# Minibinder design review: PTS EIIA type-1 domain-containing protein

The target is a PTS EIIA type-1 domain-containing protein from Erysipelotrichaceae.

Target sequence: MFHLFGKKNKRVRVYSPIQGTIVSLDEINDPVFSQRLVGEGIAIKTNANAVYAPVDGTIQWAIRSKHAICIKTNHNAIILIHIGLQTDSSKSETFTPLVANGSFVKQGDKILEYSPDEYRQNQDQVVIPVILLDAQFYHMTNFKTRGVSECKKTVLFEIR

Starting binder sequence: MTWLEKAEEKAKDYQKAFGFGEDDNIEVEMNIVDENDDDHIIKIKFTDTDSGDSISVVVLVDKD

Structure prediction before any mutation:
């Protein structure tokens, strides 16, 4: 008799990819994320400019001229990190992906830098959604809904 | 709306989420891979035709 689930529950912890302040998706001005059209998660307001892997996994999508990185976990969940919102008025940032598509990363590895952001004076923070794609196929728990996003250390949510 | 039209709308939402712009050459393929009583289960594959890189998502779309 075979019991796949008779032992311990396996959880994937999704760690903060960047230093900042956690905000709810309900509060951001981009309907793709605020209406959960592609998934569930949280966002981070930040003035930092280096992004770290929130999970162990394989880079599925990282494009130098684009604002998104997707990491597939060992359990096939896809985490999207979107740098900025489609509704942001300034798009002059230069992105330097530090990892190639298909590369394996460990949680805490630096995966992206972007140029200093001169338009970040008073609206000087960038909003970064951190989204579990296809969340309807997963059980998500332990959402951190507010407070400090301490880079590489804060658990934003868990997937099982 | 038909199930295909619903799937096409979901594909547009993912294209925005992935940050695809008008200067990107993205091919979109949609296939029904399963179903339950209420929904089709659809795999949507996005391929950057310049690089050959791809990403796929799985969505539920109400049957017609």
């Amino acid at each position: 008799m075979f019991h796949l689930f008779g032992k311990k529950n396996k959880r994937v912890r999704v760690y903060s990819p960047i230093q900042g302040t956690i905000v709810s998706l309900d509060e951001i001005n981009d309907p793709v994320f605020s209406q959960r059209l592609v998934g569930e998660g949280i966002a981070i307001k930040t003035n930092a400019n280096a992004v770290y892997a929130p999970v162990d996994g394989t880079i599925q999508w990282a494009i130098r001229s684009k604002h998104a990185i997707c990491i597939k976990t060992n359990h096939n969940a896809i985490i999207l990190i979107h740098i900025g919102l489609q509704t942001d008025s300034s798009k002059s940032e230069t992105f330097t992906p530090l990892v190639a598509n298909g590369s394996f990363v460990k949680q805490g590895d630096k995966i992206l830098e972007y140029s200093p952001d001169e338009y970040r004076q008073n609206q000087d923070q960038v909003v970064i959604p951190v989204i579990l794609l296809d969340a309807q196929f997963y059980h998500m728990t332990n959402f951190k809904t507010r407070g400090v996003s301490e880079c590489k250390k804060t658990v934003l949510f868990e997937i099982r | 709306m038909t199930w295909l039209e619903k799937a096409e709308e979901k594909a547009k939402d993912y294209q925005k989420a992935f940050g695809f712009g008008e200067d990107d050459n993205i091919e979109v393929e949609m296939n029904i891979v399963d179903e339950n009583d209420d929904d089709h289960i659809i795999k949507i594959k996005f391929t950057d035709t310049d690089s050959g890189d791809s990403i796929s998502v799985v969505v539920l779309v109400d049957k017609d």

All structures and binding outcomes here are computed predictions, not measurements.

## Helix 1 and strand 3

The first mutant, with methionine in place of the binder's Asp13, is predicted to preserve affinity. Either side chain rests against the target's Leu37, so making this helix position hydrophobic brings no evident benefit, even with a new contact elsewhere between binder Leu60 and target Gln136. The starting design remains the baseline.

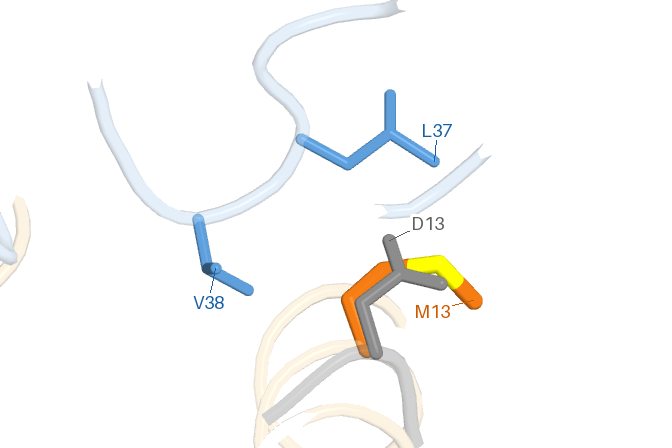
Methionine in place of Asp13 near Leu37 and Val38, with the old side chain gray, the new one orange and the target's residues blue. Each close-up shows one of several predicted models, with close polar atoms joined by dashes; the text counts only contacts that most of the models share.

Next come tryptophan in place of the binder's Gly21 and phenylalanine in place of Asp53, and the prediction is reduced binding. The loop tryptophan reaches the target's Asp88 and Ser89, and binder Ile55 picks up target Ile78. Phe53 still lies against the target's Asn101 but cannot form the aspartate's hydrogen bond. That loss may be the cost, as may replacing a flexible glycine. Neither mutation is kept.

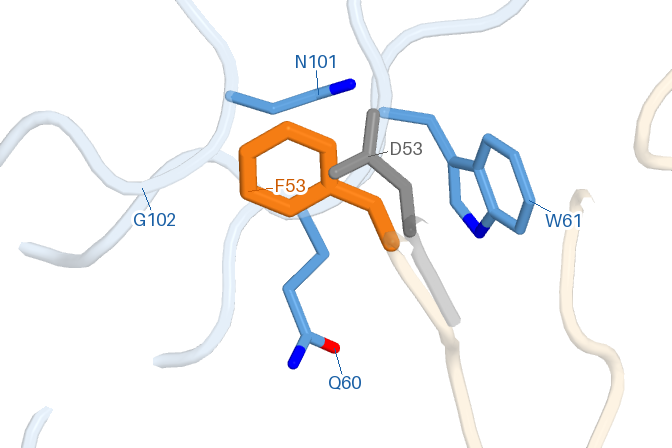
Phenylalanine in place of Asp53, with the target's Gln60, Trp61, Asn101 and Gly102.

There is reason to expect that tyrosine in place of the binder's Val57 makes binding much weaker. The valine, on strand 3, only grazes the target's Leu133 and Asp134, and the tyrosine grazes Asp134 alone. So small a change in contacts does not explain the drop, though the ring may be too large for the site. Val57 stays.

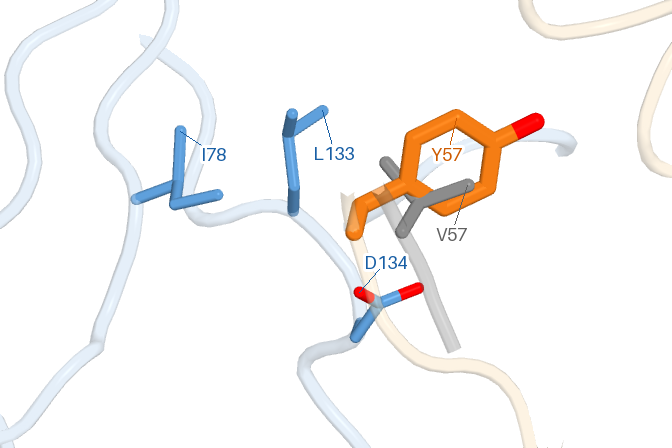
Tyrosine in place of Val57, with the target's Ile78, Leu133 and Asp134.

Against the baseline, serine in place of the binder's Asp53 with isoleucine in place of Leu60 likely ties on binding. Serine gives up the packing against target Asn101 but retains the hydrogen bond, which suggests that a small polar group can serve without a charge. Ile60 meets target Phe137 as the leucine does, and binder Ile55 again reaches target Ile78. The baseline is unchanged.

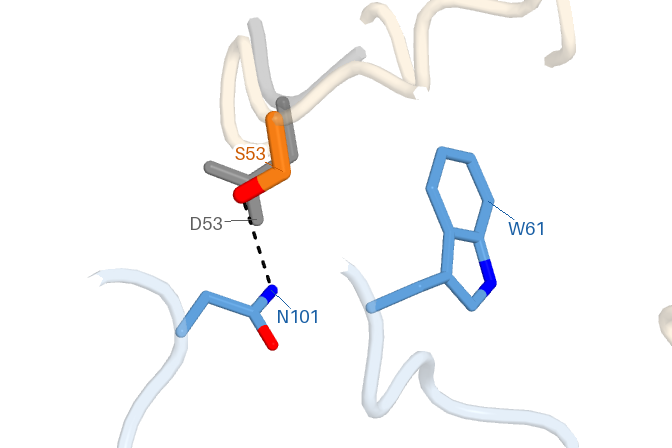
Serine in place of Asp53, with the target's Trp61 and Asn101.

The mutant with tyrosine in place of the binder's Val58 is predicted to bind the target better. This strand 3 position keeps its backbone hydrogen bond to target Asp134 and its contact with Phe137, while the ring extends to Leu4 and Phe5 near the target's N-terminus. Covering more hydrophobic surface plausibly accounts for the gain. Tyr58 enters the baseline.

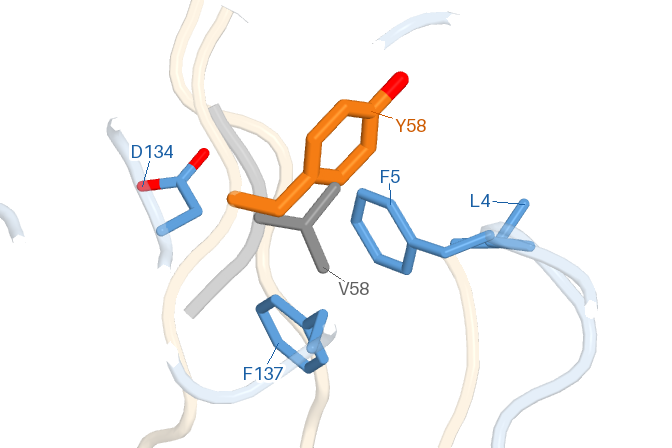
Tyrosine in place of Val58, with the target's Leu4, Phe5, Asp134 and Phe137.

## The end of the helix and the following loop

Histidine in place of the binder's Lys16 is classed by the prediction as affinity-preserving. The lysine lies against target Val32. Histidine holds that contact and also packs against and hydrogen-bonds to target Asp30, as its polar ring is well equipped to do. The added contacts yield no clear advantage, and the baseline retains lysine.

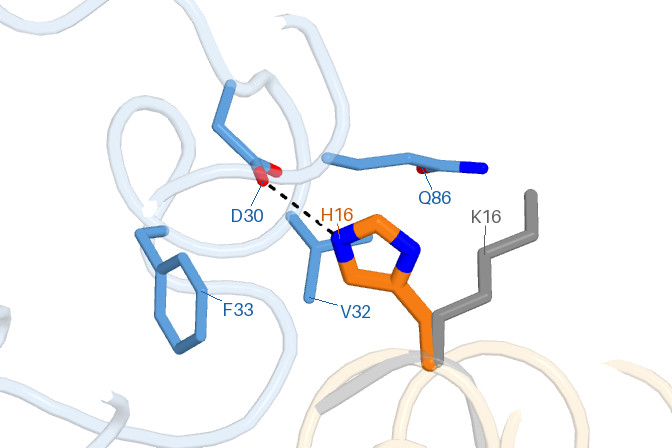
Histidine in place of Lys16, with the target's Asp30, Val32, Phe33 and Gln86.

For aspartate in place of the binder's Gly19, the predicted call is essentially no effect on binding. This loop glycine has no lasting contact with the target, whereas aspartate settles against the target's Ser65 and His67. The polar edge seems to accept a side chain without rewarding it, and the mutation is set aside.

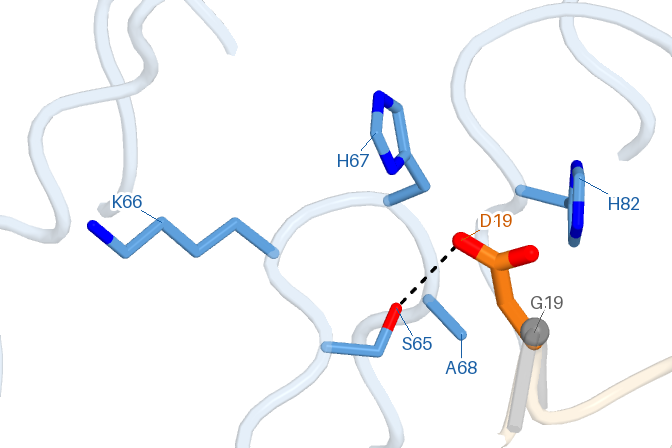
Aspartate in place of Gly19, with the target's Ser65, Lys66, His67, Ala68 and His82.

Aspartate in place of the binder's Phe18, combined with glutamate in place of Asp53, is expected to make binding far weaker. In the baseline, Phe18 sits against the target's Cys70 and Leu133, and Asp53 hydrogen-bonds to Asn101. The mutant cannot be placed on the target with confidence, so its contacts are unknown. A charge in a hydrophobic site is the likelier cause, but the longer acid at 53 may contribute. Both are dropped.

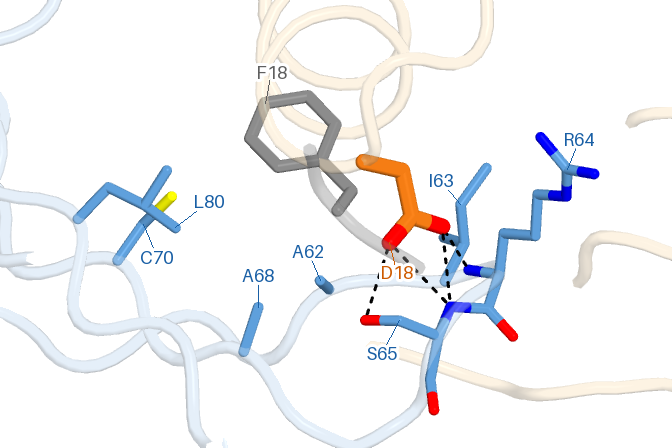
Aspartate in place of Phe18, with the target's Ala62, Ile63, Arg64, Ser65, Ala68, Cys70 and Leu80.

## The sheet edges and the helix face

Compared with the baseline, leucine in place of the binder's Glu35 with tryptophan in place of Ser54 likely loses on binding. Position 35, on strand 1, makes no consistent target contact in either form. Ser54 skims the target's Gln60 and Trp61, and the much larger tryptophan skims only Gln60. Neither hydrophobic group finds a surface to cover, but the contacts leave the loss unexplained. Neither is carried forward.

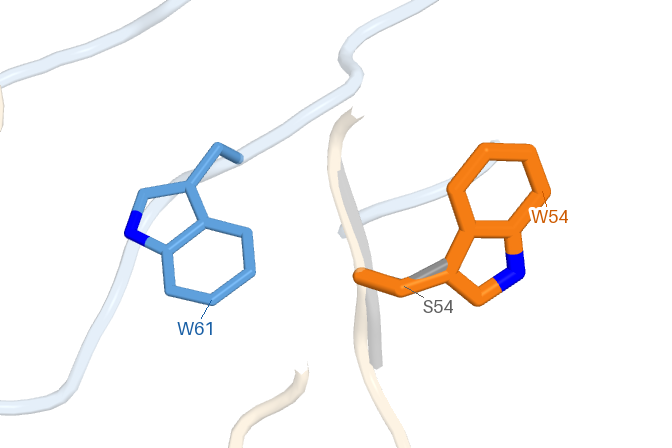
Tryptophan in place of Ser54, with the target's Trp61.

The mutant with proline in place of the binder's Asp13 and histidine in place of Lys16 is modelled as binding the target better. Pro13 adds target Val32 to the existing Leu37 contact. His16 engages target Asp30 and Val32 as it does on its own, but now also packs against Phe33 and Gln86 and makes a backbone hydrogen bond to His82. Binder Phe18 gains a backbone hydrogen bond to target Trp61.

Since histidine alone ties, the proline appears to matter, either itself or in partnership. Proline often bends a helix, and here it may seat the helix end more closely on the target. Both mutations join Tyr58 in the baseline.

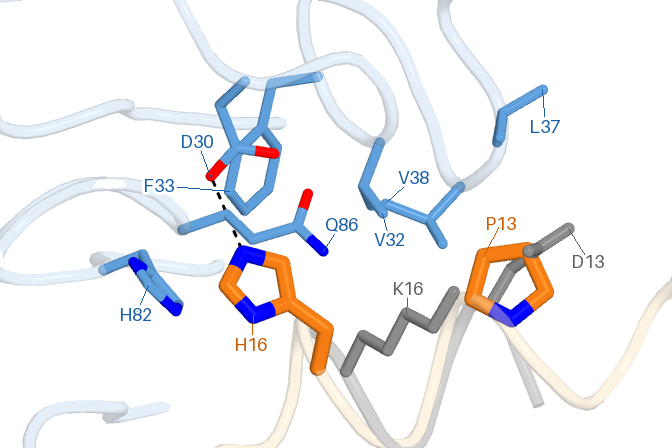
Proline in place of Asp13 and histidine in place of Lys16, with the target's Asp30, Val32, Phe33, Leu37, Val38, His82 and Gln86.

## The loop and the rim of the sheet

Glutamate in place of the binder's Gly21 and glutamate in place of Asp34 together rate as affinity-preserving in the prediction. Neither original residue holds a target contact in this baseline. Glu21 just reaches the target's Lys66, and Glu34 brushes His3 and Leu4. Binder Tyr58 recovers its contact with target Leu4, which the current baseline lacks. These peripheral touches seem to count for little, and the baseline stands.

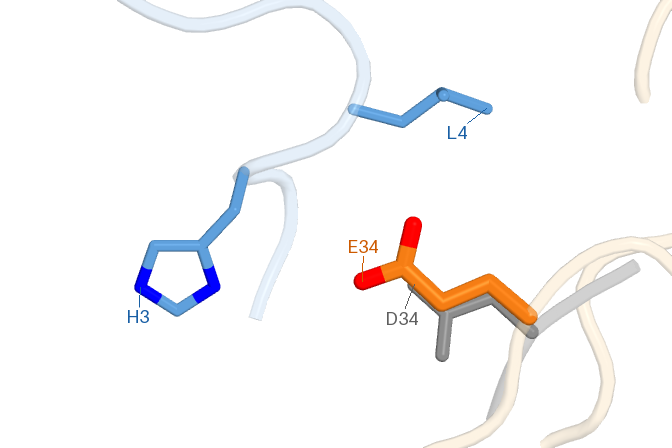
Glutamate in place of Asp34, with the target's His3 and Leu4.

With tyrosine in place of the binder's Asp24 and leucine in place of Val59, the forecast is little change in binding. Asp24 only grazes target Ile63, while Tyr24 lies against Arg64 and hydrogen-bonds to the backbone of Ser65. Position 59 stays at the margin of target Gln136 and Phe137. Elsewhere, binder Asp48 and Asp50 form salt bridges with target Arg64 and binder Asp34 meets target Phe2, but binder Ile26 leaves target Trp61. Exposed salt bridges compete with water, which may limit their value. The pair is not adopted.

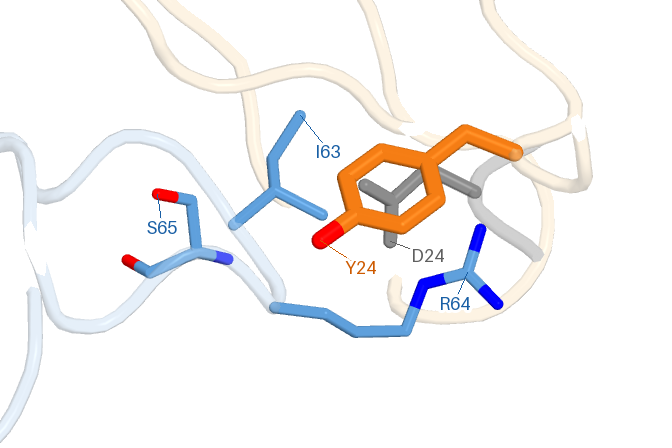
Tyrosine in place of Asp24, with the target's Ile63, Arg64 and Ser65.

## The central hydrophobic surface

Leucine in place of the binder's Phe18 should, by prediction, make binding neither stronger nor weaker. The backbone hydrogen bond to target Trp61 survives, but the smaller side chain no longer packs against Cys70 and Leu133. The ring therefore looks dispensable. Set beside the mutant containing Asp18, this suggests that staying nonpolar matters more than filling the site. Phe18 remains.

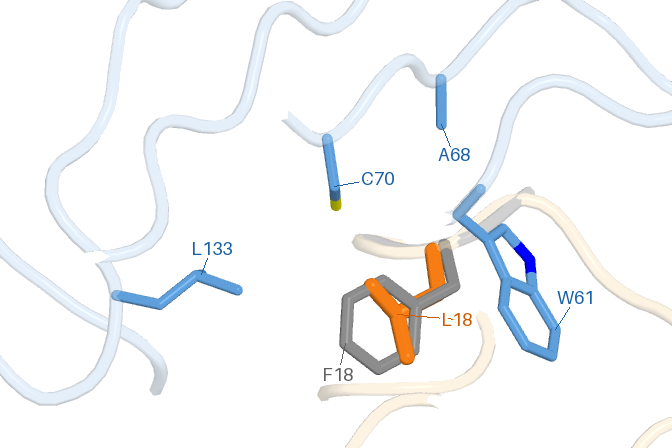
Leucine in place of Phe18, with the target's Trp61, Ala68, Cys70 and Leu133.

Against the baseline, alanine in place of the binder's Val57 is a likely tie on binding. Alanine loses the faint contact with target Leu133 and still brushes Asp134. The backbone bond from binder Phe18 to target Trp61 and the packing of binder Asp53 on target Asn101 also lapse, at no clear cost. With alanine tolerated and tyrosine heavily penalized, position 57 appears limited by space. The valine is retained.

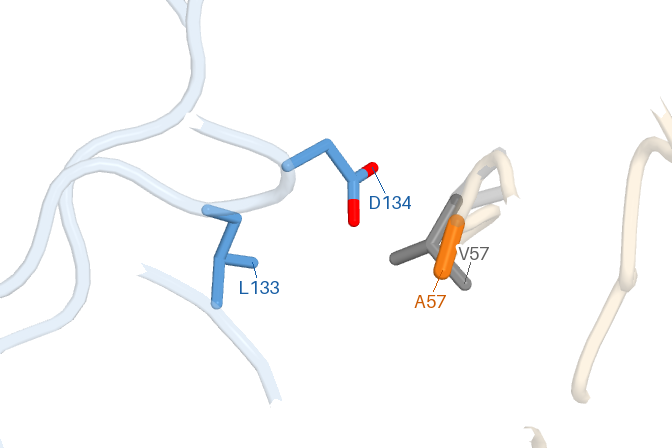
Alanine in place of Val57, with the target's Leu133 and Asp134.

The mutant with glycine in place of both Ile41 and Ile55 of the binder is predicted to bind far worse. Ile41, on strand 2, rests on target Phe137, and Gly41 loses that contact. Ile55 spans the target's Gln60, Trp61, Cys70 and Ile78, whereas Gly55 hardly reaches Trp61. Binder His16, Ile26 and Asp53 also lose their packing against target Gln86, Trp61 and Asn101, respectively. Lost hydrophobic contact and a less stable sheet are both plausible causes, and the two mutations cannot be separated. The isoleucines stay.

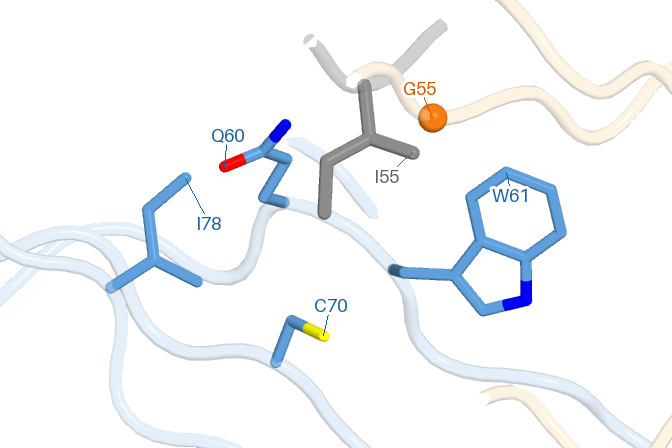
Glycine in place of Ile55, with the target's Gln60, Trp61, Cys70 and Ile78.

Phenylalanine in place of both Ile26 and Ile41 of the binder is predicted to lower affinity. Phe41 adds target Phe5 to its Phe137 contact, but Phe26, on strand 1, loses the isoleucine's hold on target Trp61. Binder Phe18 and Phe20 also lose their links to Trp61, and binder Asp53 its packing on target Asn101. Binder Asp24 and Asp48 instead form salt bridges with target Arg64, which binder Asp50 also touches. The rings may disturb the fit around Trp61 by more than these gains repay. The baseline holds.

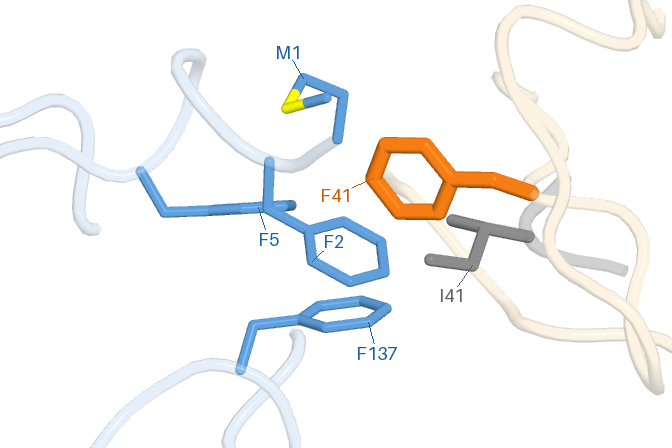
Phenylalanine in place of Ile41, with the target's Met1, Phe2, Phe5 and Phe137.

For leucine in place of the binder's Tyr14 with tyrosine in place of Phe20, the predicted result is sharply reduced binding. Leu14 keeps target Val38 and adds Leu37, but cannot make the tyrosine's hydrogen bond to Asp134. Tyr20 leaves target Trp61 and Ile63 for Arg64. The whole binder shifts: its Lys10, Ala17 and Phe18 gain contacts with target Leu37, Val32 and His82, respectively, while its Pro13 and His16 lose Val32 and His16 loses the bond to Asp30. Either mutation could unseat the helix, and neither is kept.

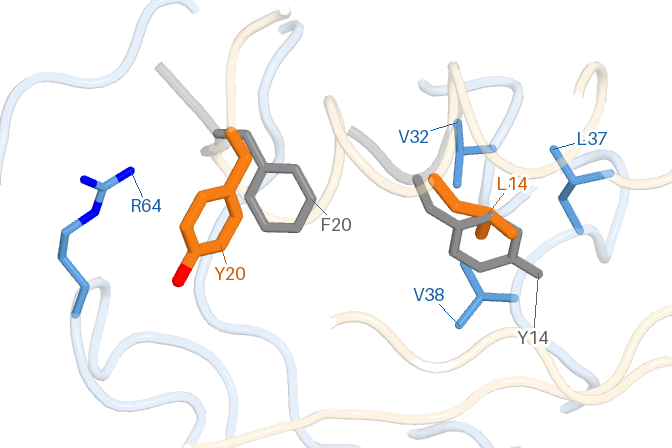
Leucine in place of Tyr14 and tyrosine in place of Phe20, with the old binder laid onto the new pose and the target's Val32, Leu37, Val38 and Arg64.

## The resulting design

The best design overall carries proline in place of Asp13, histidine in place of Lys16 and tyrosine in place of Val58. It is predicted to bind better than the starting design, with a confidently modelled interface.

Final binder sequence: MTWLEKAEEKAKPYQHAFGFGEDDNIEVEMNIVDENDDDHIIKIKFTDTDSGDSISVYVLVDKD

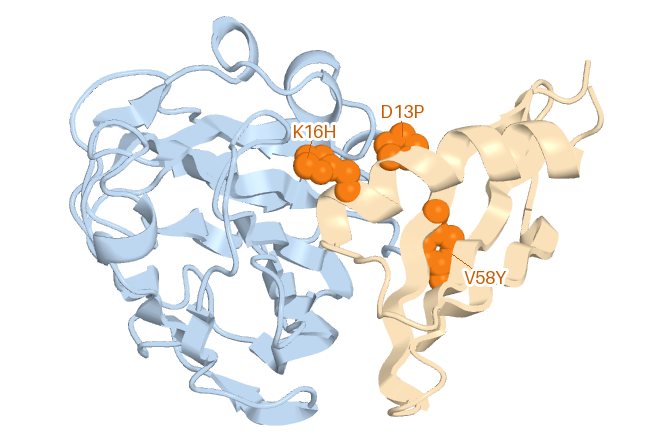
The final complex, with the target pale blue, the binder pale orange and the side chains that differ from the start as orange spheres.

## What this target wants from a binder

The predictions favor a helix seated against the target's Val32, Phe33, Leu37 and Val38. On the binder, Pro13 and His16 work as a pair, with the histidine bonding to target Asp30, while Ala17 lies against target Phe33 and Val38. Binder Tyr14, which bonds to target Asp134, and Phe20, on target Trp61 and Ile63, are best preserved, although they are only tested together. Position 18 accepts phenylalanine or leucine.

On the binder's sheet, the predictions favor isoleucine at 26 and 55 against target Trp61, and isoleucine at 41, tyrosine at 58 and leucine or isoleucine at 60 around target Phe137. The backbone at 58 bonds to target Asp134. Position 53 suits a short polar side chain that can bond to target Asn101, and position 57 a small one.

The clearest thing to avoid is a bulky ring at binder position 57. Paired mutations also argue against a charge at 18, glycines at 41 and 55, phenylalanines at 26 and 41, and large aromatics at 21, 53 or 54. Extra contacts along the target's polar rim from Arg64 to His67 bring no predicted gain in these mutants.